# Supplementary Note: Stepwise Substitutions in a Minibinder Against a Putative Acetyltransferase

The target was a putative acetyltransferase from Photobacterium; the sequence shown may be one domain of it. The binder was a 63-residue minibinder. Structures and binding outcomes alike were computed, not measured, and nothing here is an experimental finding.

Target sequence: MITIKPAQSIDQNAIAQLHATSWQAVYAGLLDEQYLSKGVFSERGTIWQHRFSQPSANQRIFVASEQKKLLGFICIYLDQSDAQGTLIENLHVDTGTKGKGVGKALLQHAARVIQAEASHNGAYLEVLSQNVSAQRFYDYFGGNPVLSQQWQAPEGSLVDELVYQWEQIATILER

Starting binder sequence: MVEDKSLEELEALYEEQRKKMPPALFEDMTKEERAYYIAVKKAYLDKKYGDFEGLEDPYERSR

Predicted complex (target, then binder):
């Protein structure tokens, strides 16, 4: 049985590891190979240490687990943008759990939290322009690409991304 | 009408729309263009995936 709960400090290292491993796969060929092979783990570890030790008031992190194994996580920042609402900063699912609907469960959980706690009804995220699978997933939940931009990765590379937006996160729950 | 199109027709329209996104921003569309864009996307994904079955979970974001 998959459970979704607020992340605790004990989850920090598992989240950092999953995040870094996900980036190794996603950014292969896009980011510096030395960074992806090794540096990404230290760099993501530092990011997650900060997020757990000094969380902002609008930060919310949830984990999906089965039998104490981390299956995925989502990190959001409530009302981060006056124009677009809550930022969905990260949504990552372990590749070994395909077909279990972990990404859907995490996204819909976040949508319920946004409805309960945020002032703004909307949400947004950034997704790689070349990540067709993720874009299809967000399209399914009613998101729309509203902006093209470049993101400078931690090691300095420029990466093309789309900003996906939900004007009302209730749309996510209607699927 | 979008409702009358086959899965193959909807897939072609959806993929054409997706390929145009990096320079053709949603915010630059007219109200009618946005409505059509959304309608194609919803019709395709409803017909292809039904109640989510077969749709892969994302395992990455740019950040």
């Amino acid at each position: 049985m998959i459970t979704i709960k607020p992340a605790q400090s004990i989850d920090q290292n598992a989240i950092a590891q999953l995040h870094a491993t996900s980036w190794q796969a996603v950014y292969a060929g896009l980011l510096d190979e030395q960074y992806l092979s090794k540096g990404v783990f230290s760099e993501r570890g530092t990011i997650w240490q900060h997020r757990f030790s000094q969380p902002s008031a609008n930060q919310r992190i949830f984990v999906a687990s089965e039998q104490k194994k981390l299956l995925g996580f989502i990190c959001i920042y409530l009302d981060q943008s006056d124009a677009q609402g809550t930022l969905i900063e990260n949504l990552h699912v372990d590749t070994g759990t395909k077909g279990k609907g972990v990404g859907k469960a995490l996204l819909q959980h976040a949508a319920r939290v946004i409805q309960a706690e945020a002032s703004h009804n909307g949400a947004y995220l950034e997704v790689l322009s070349q990540n067709v699978s993720a874009q299809r997933f967000y399209d399914y939940f009613g998101g729309n690409p509203v902006l093209s931009q470049q993101w400078q990765a931690p090691e300095g590379s420029l990466v093309d991304e789309l900003v996906y937006q939900w004007e009302q996160i209730a749309t996510i729950l209607e699927r | 009408m979008v409702e009358d199109k086959s899965l193959e027709e909807l897939e072609a329209l959806y993929e054409e729309q997706r390929k145009k996104m990096p320079p053709a921003l949603f915010e630059d569309m007219t109200k009618e263009e946005r409505a059509y864009y959304i309608a194609v996307k919803k019709a395709y994904l409803d017909k292809k995936y039904g109640d989510f079955e077969g749709l892969e979970d994302p395992y990455e974001r740019s950040r």

## The site

The target surface combined a helical stretch from S133 to F141, a strand around L91, and a second strand from N144 to Q149. It offered exposed nonpolar and aromatic groups (F137, Y140, P145), acidic residues (E126, D139, E161) and basic ones (R136, R175). In the starting model, binder helices 1 and 2 lay near D139 and Y140, the loop between them ran along P145 to S148, and the C-terminal tail followed the L91 strand towards E126 and E161.

Each trial was compared with the reference, meaning the best-ranked design at that point. The starting binder was the first reference.

## Trial 1: I38F + L45F

Both substitutions lay on binder helix 2, and together they were predicted to be damaging, so the reference stayed as it was. L45 had packed against target R136, D139 and Y140, and F45 kept all three partners. F38 packed on N144, which I38 had only approached. Binder Y49 and L55, however, both lost their packing on R136. The larger rings may have crowded neighbouring side chains.

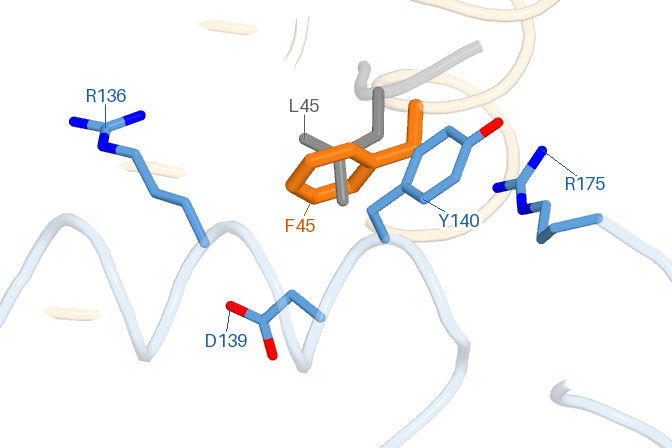
Close-up of L45F near target residues R136, D139, Y140 and R175, with the old side chain in gray, the new one in orange and the target in blue. Each close-up shows one of several predicted models, with close polar atoms joined by dashes; some don't hold up in repeat predictions, and the text doesn't count them.

## Trial 2: E56N + R63K

This pair, in the binder's C-terminal loop, was predicted to be tolerated: it ranked level with the reference, which was kept. R63 had formed salt bridges with target E126 and E161. K63 retained the one with E126, the packing on W151 and the backbone H-bonds to H19 and N90, but lost the one with E161. At position 56, neither side chain made more than faint contact. The conserved positive charge at 63 may explain why so little changed.

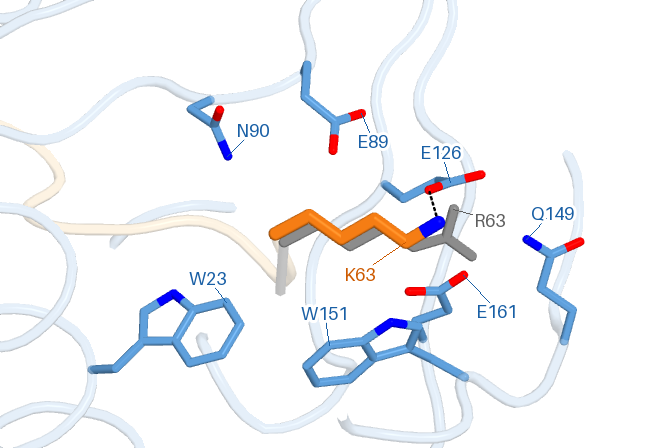
Close-up of R63K with target residues E126, W151 and E161 among those drawn.

## Trial 3: L25T + R61W

With L25T in the interhelix loop and R61W in the tail, computed binding was essentially unchanged, and the reference stood. T25 still packed on the target strand, at P145, V146 and L147, though no longer at S148. R61 had packed on L91 alone; W61 reached L91, H92, V93 and F137. The whole pose shifted, and L55 lost F137 while Y59 lost T95. The new aromatic contacts may simply have offset these losses.

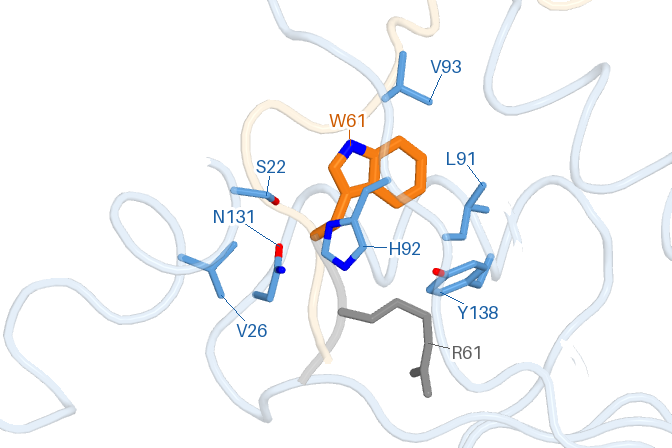
Close-up of R61W with target residues L91, H92, V93 and Y138 among those drawn.

## Trial 4: Y14G + S62N

Y14G on helix 1 and S62N in the tail gave far weaker predicted binding, and the reference was retained. Y14 had packed on target D139 and H-bonded to it, while the backbone of S62 had H-bonded to Y27. The model did not place the altered binder reliably, so the new contacts cannot be read. Glycine has no side chain with which to replace the tyrosine's contacts, which may have contributed, but the two substitutions were not separated.

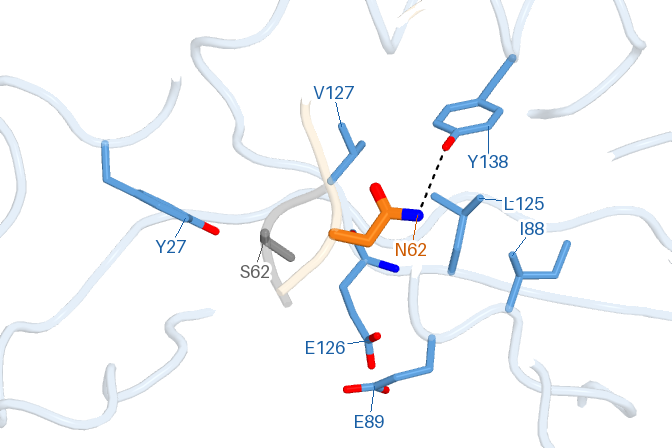
Close-up of S62N with target residues Y27, E89, L125 and Y138 among those drawn.

## Trial 5: E60H + R61G

These neighbouring tail substitutions were predicted to be advantageous, and the design carrying both became the new reference. H60 still packed on target V26, and its backbone took over the H-bond to N131. R61 had packed on L91; G61 instead paired backbone to backbone with L91, and its backbone also H-bonded to Y138. Glycine's small size may have let the tail sit closer to the strand, though the share owed to E60H is unknown.

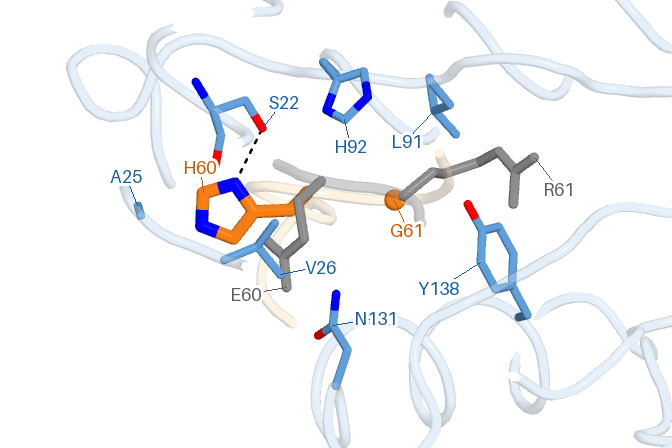
Close-up of R61G and E60H with target residues V26, L91, N131 and Y138 among those drawn.

## Trial 6: E56V + G61S

Computed binding went down with this tail pair, leaving the reference in place. G61 had made backbone H-bonds to target L91 and Y138. S61 lay near both but held neither bond, and V56 only grazed F137, much as E56 had. The lost backbone bonds are a plausible cause, although E56V also removed a negative charge from the vicinity of K98.

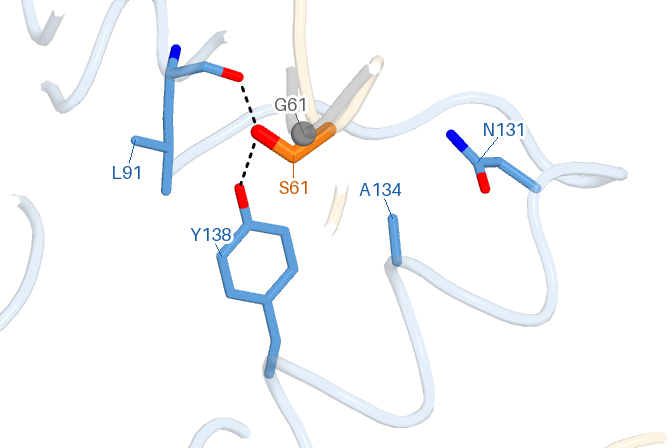
Close-up of G61S with target residues L91, N131, A134 and Y138.

## Trial 7: D46L + E56N

D46L on helix 2, joined with E56N in the tail, was inferior to the reference, which did not change. D46 had formed a salt bridge with target R175; L46 packed on Y140 instead. N56 made only slight contact, as E56 had. Losing the negative charge opposite R175 probably mattered. E56N had also been part of the neutral pair in Trial 2, which hints that D46L weighed more here, without proving it.

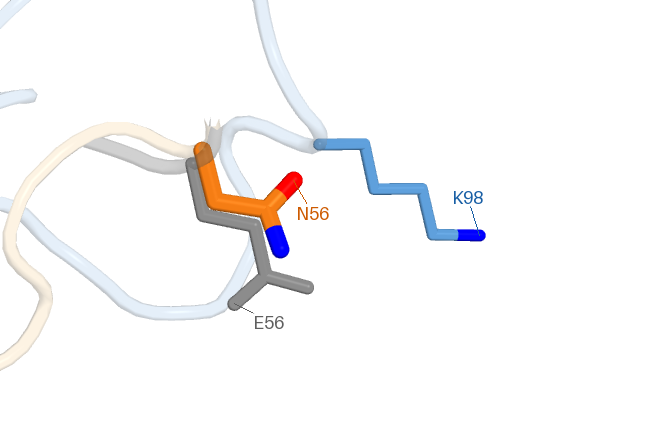
Close-up of E56N with target residue K98.

## Trial 8: E27D + L55H

Predicted affinity was much lower with E27D in the interhelix loop and L55H in the tail, so neither was adopted. L55 had packed on target R136, F137 and Y140, whereas H55 found no lasting partner. Position 27 stayed at the margin, close to V146 before and after. D57 also lost its packing on V93 and G101. A polar histidine is probably a poor substitute for leucine beside F137 and Y140.

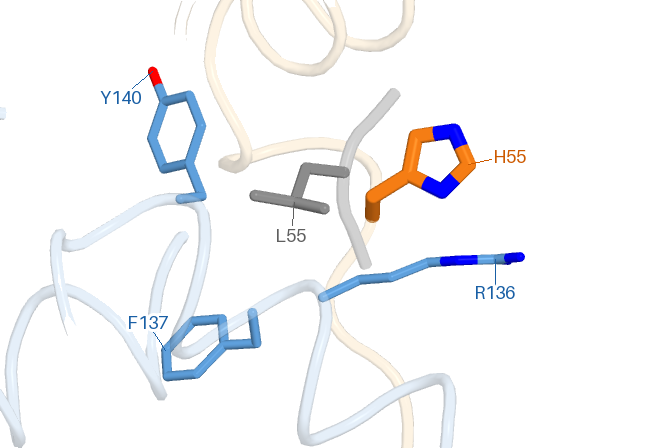
Close-up of L55H with target residues R136, F137 and Y140.

## Trial 9: M21F + Y49L

M21F in the interhelix loop and Y49L on helix 2 were together predicted to be severely damaging; the reference was unchanged. M21 had packed on target P145, but F21 settled against nothing. L49 kept the contact with Y140 and lost the one with R136. Y14 also stopped packing on D139, and the backbone bond from G50 to Y140 disappeared. Leucine lacks the aromatic ring that had faced R136, which may be part of the cause.

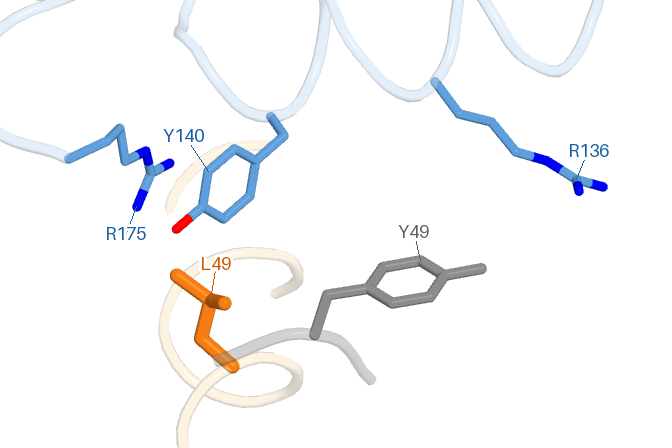
Close-up of Y49L with target residues R136, Y140 and R175.

## Trial 10: E15G + R63H

By the score, E15G on helix 1 plus R63H at the C-terminus was inferior, and the reference held. E15 had formed a salt bridge with target R136, which glycine could not. H63 kept its packing on E126 and W151 and H-bonded to E126, W151 and E161, but the salt bridge of R63 with E161 was gone. Weakened charge pairing at one or both positions is the likeliest reading.

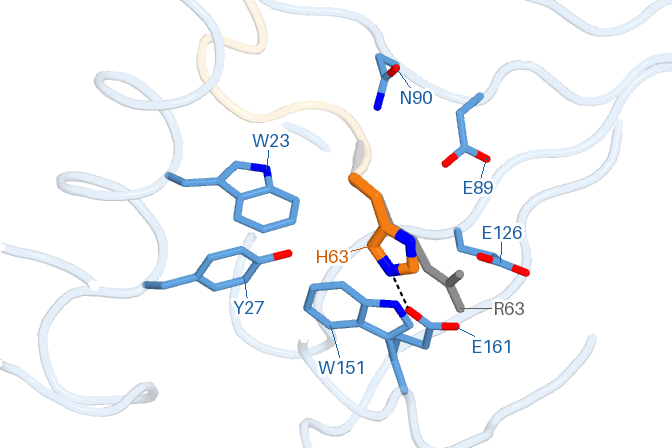
Close-up of R63H with target residues E126, W151 and E161 among those drawn.

## Trial 11: K42S + G61I

Predicted binding was weaker with K42S on helix 2 and G61I in the tail, and the reference was kept. K42 had sat near target R175, a like charge, so its removal might have been expected to help. I61 preserved the backbone pairing with L91 and packed on L91, F137 and Y138, but lost the backbone bond to Y138. The contacts do not clearly explain the result.

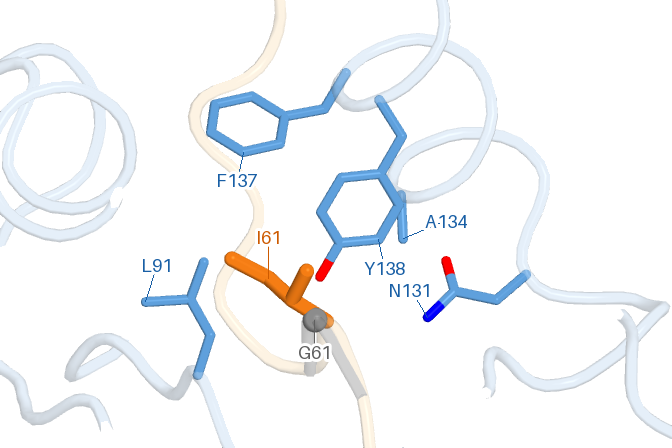
Close-up of G61I with target residues L91, N131, A134, F137 and Y138.

## Trial 12: M21E + L45K

This pair, M21E in the interhelix loop and L45K on helix 2, sent computed binding sharply down, and the reference remained. M21 had packed on target P145, and L45 on D139 and Y140. No trustworthy placement was predicted for the altered binder, so the new contacts are unknown. Both substitutions put a charge where a nonpolar side chain had packed, a likely but unseparated cause.

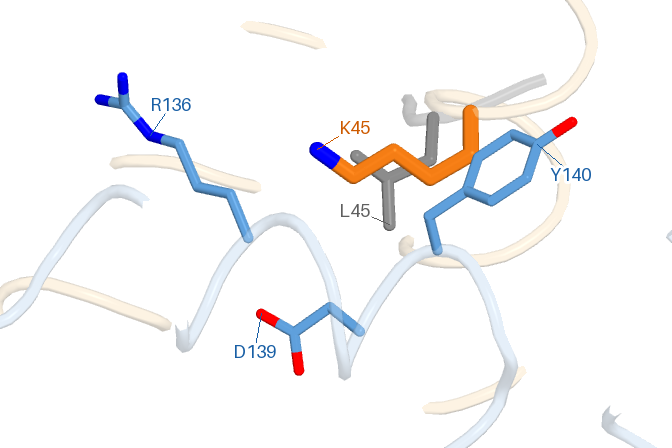
Close-up of L45K with target residues R136, D139 and Y140.

## Trial 13: Y14Q + R18F

Two helix 1 substitutions, Y14Q and R18F, were predicted to be damaging, and the reference was not replaced. Y14's packing and H-bond with target D139 vanished, with Q14 touching nothing steadily. F18 moved from V132, where R18 had packed, to R136, and the salt bridge between E15 and R136 was lost. Glutamine has no aromatic ring to take the tyrosine's place, which may account for some of the drop.

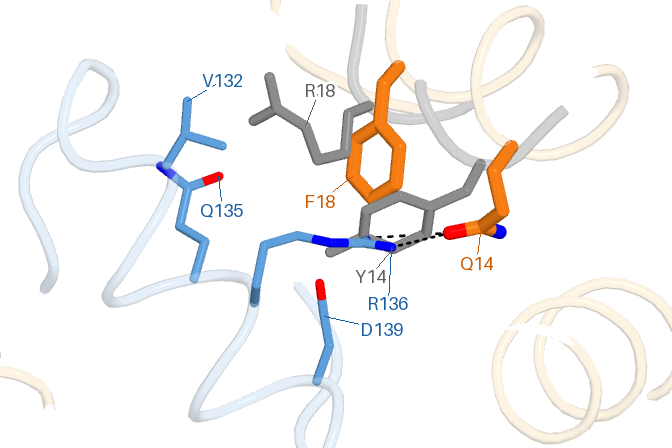
Close-up of R18F and Y14Q with target residues V132, Q135, R136 and D139.

## Trial 14: E27K + F52G

E27K in the interhelix loop and F52G after helix 2 gave stronger predicted binding, and together they formed the new reference. F52 had packed on target K104, F137, Y140 and F141. G52 gave up all of that and kept only its backbone H-bond to Y140. K27 made slight contact with V146 and L147, and P58 gained packing on V93. The contacts do not explain the gain; they suggest only that the phenylalanine side chain was dispensable.

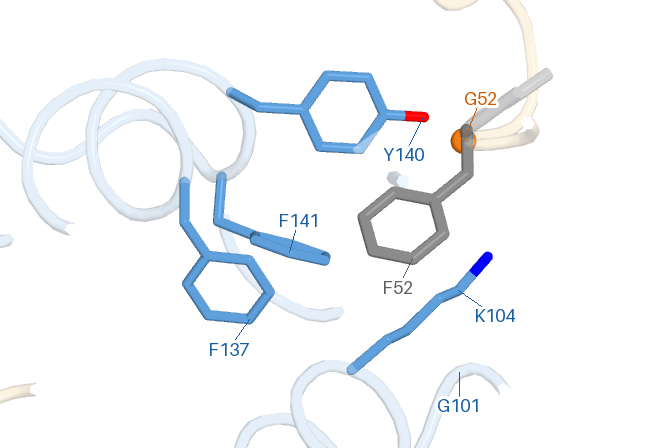
Close-up of F52G with target residues G101, K104, F137, Y140 and F141.

## Trial 15: Y14N + S62F

Y14N on helix 1 and S62F in the tail ranked below the reference, which carried on unaltered. N14 lost the contacts with target D139. The S62 side chain had H-bonded to the backbone of E89 and L91; F62 lost those bonds and packed on N90, L125, E126 and V127. G61 also lost its backbone pairing with L91. Phenylalanine's side chain cannot form H-bonds like serine's, a probable part of the cost.

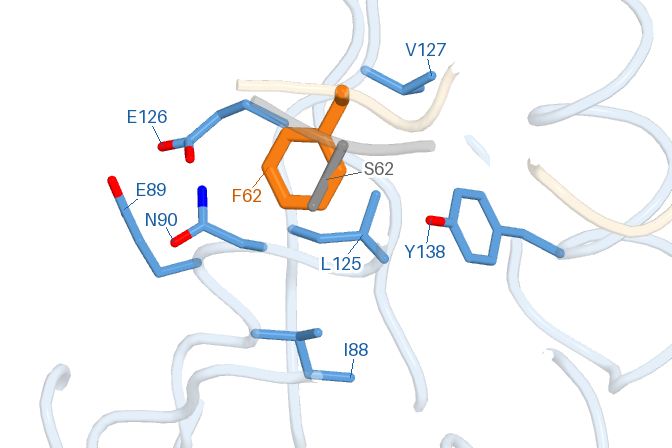
Close-up of S62F with target residues E89, N90, L125 and V127 among those drawn.

## Trial 16: E16K + F26Y

E16K on helix 1 and F26Y in the interhelix loop left predicted affinity about where it was, so the reference was kept. Position 16 touched the target neither before nor after. F26 had packed on N144 and V146; Y26 kept N144 and paired backbone to backbone with P145. Tyrosine retains the aromatic ring, which may be why the swap was tolerated.

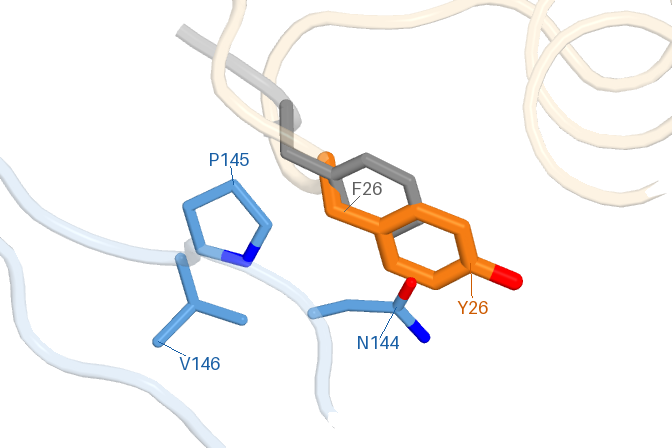
Close-up of F26Y with target residues N144, P145 and V146.

## Trial 17: K20E + M21K

These adjacent substitutions, at the start of the interhelix loop, were predicted to be advantageous and were carried into a new reference. Position 20 had no steady contact in either form. M21 had packed on target P145; K21 instead lay loosely near D160, while L25 packed on P145 and V146. R18 exchanged its packing on V132 for a salt bridge with D139. Opposite charges at K21 and D160 may have helped, but the contact was slight.

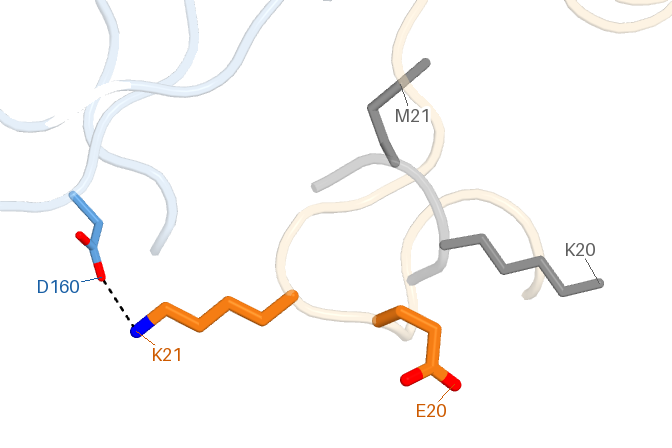
Close-up of M21K and K20E near target residue D160, with the old binder laid onto the new pose.

## The best design

The design from Trial 17 was the best overall. It carried K20E, M21K, E27K, F52G, E60H and R61G, was predicted to bind far better than the starting binder, and had a confidently modelled interface.

Final binder sequence: MVEDKSLEELEALYEEQRKEKPPALFKDMTKEERAYYIAVKKAYLDKKYGDGEGLEDPYHGSR

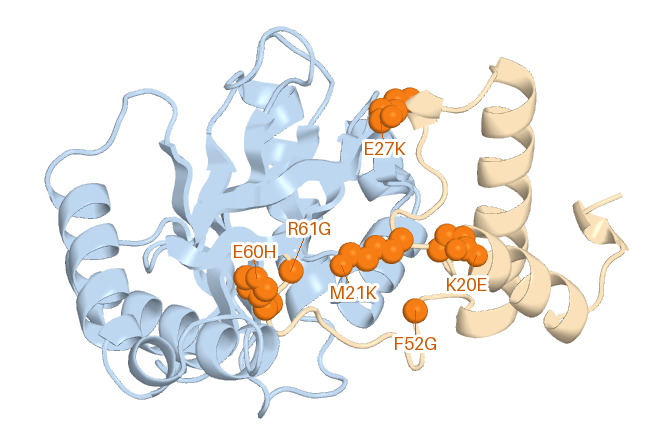
The whole final complex, with the target in pale blue, the binder in pale orange and the side chains that differ from the start as orange spheres.

## What this target wants from a binder

The predictions favor a tyrosine at binder position 14, facing target D139: glycine, glutamine and asparagine all ranked worse there, though always alongside a second substitution. On helix 2 they favor leucine at 45 and tyrosine at 49 against Y140, and an acidic residue at 46 to pair with R175. Leucine at 55 suits F137 and Y140; histidine did not replace it well. K41, never varied, pairs with D139 in the final model.

The tail appears to work largely through backbone bonds. Glycine at 61 was favored over serine and isoleucine, and a small serine at 62 over asparagine and phenylalanine. Position 63 wants a positive charge for E126 and E161: lysine was tolerated, while histidine was part of a weaker pair.

The interhelix loop was more forgiving. Threonine at 25 and tyrosine at 26 were tolerated, and lysine at 21 belonged to a favored pair, whereas phenylalanine and glutamate there belonged to strongly disfavored ones. Bulk at 52 seems unnecessary. The main things to avoid are losing the tyrosine at 14, placing charge at 45, and breaking the tail's bonding along the L91 strand. Because substitutions were made in pairs, each of these lessons remains provisional.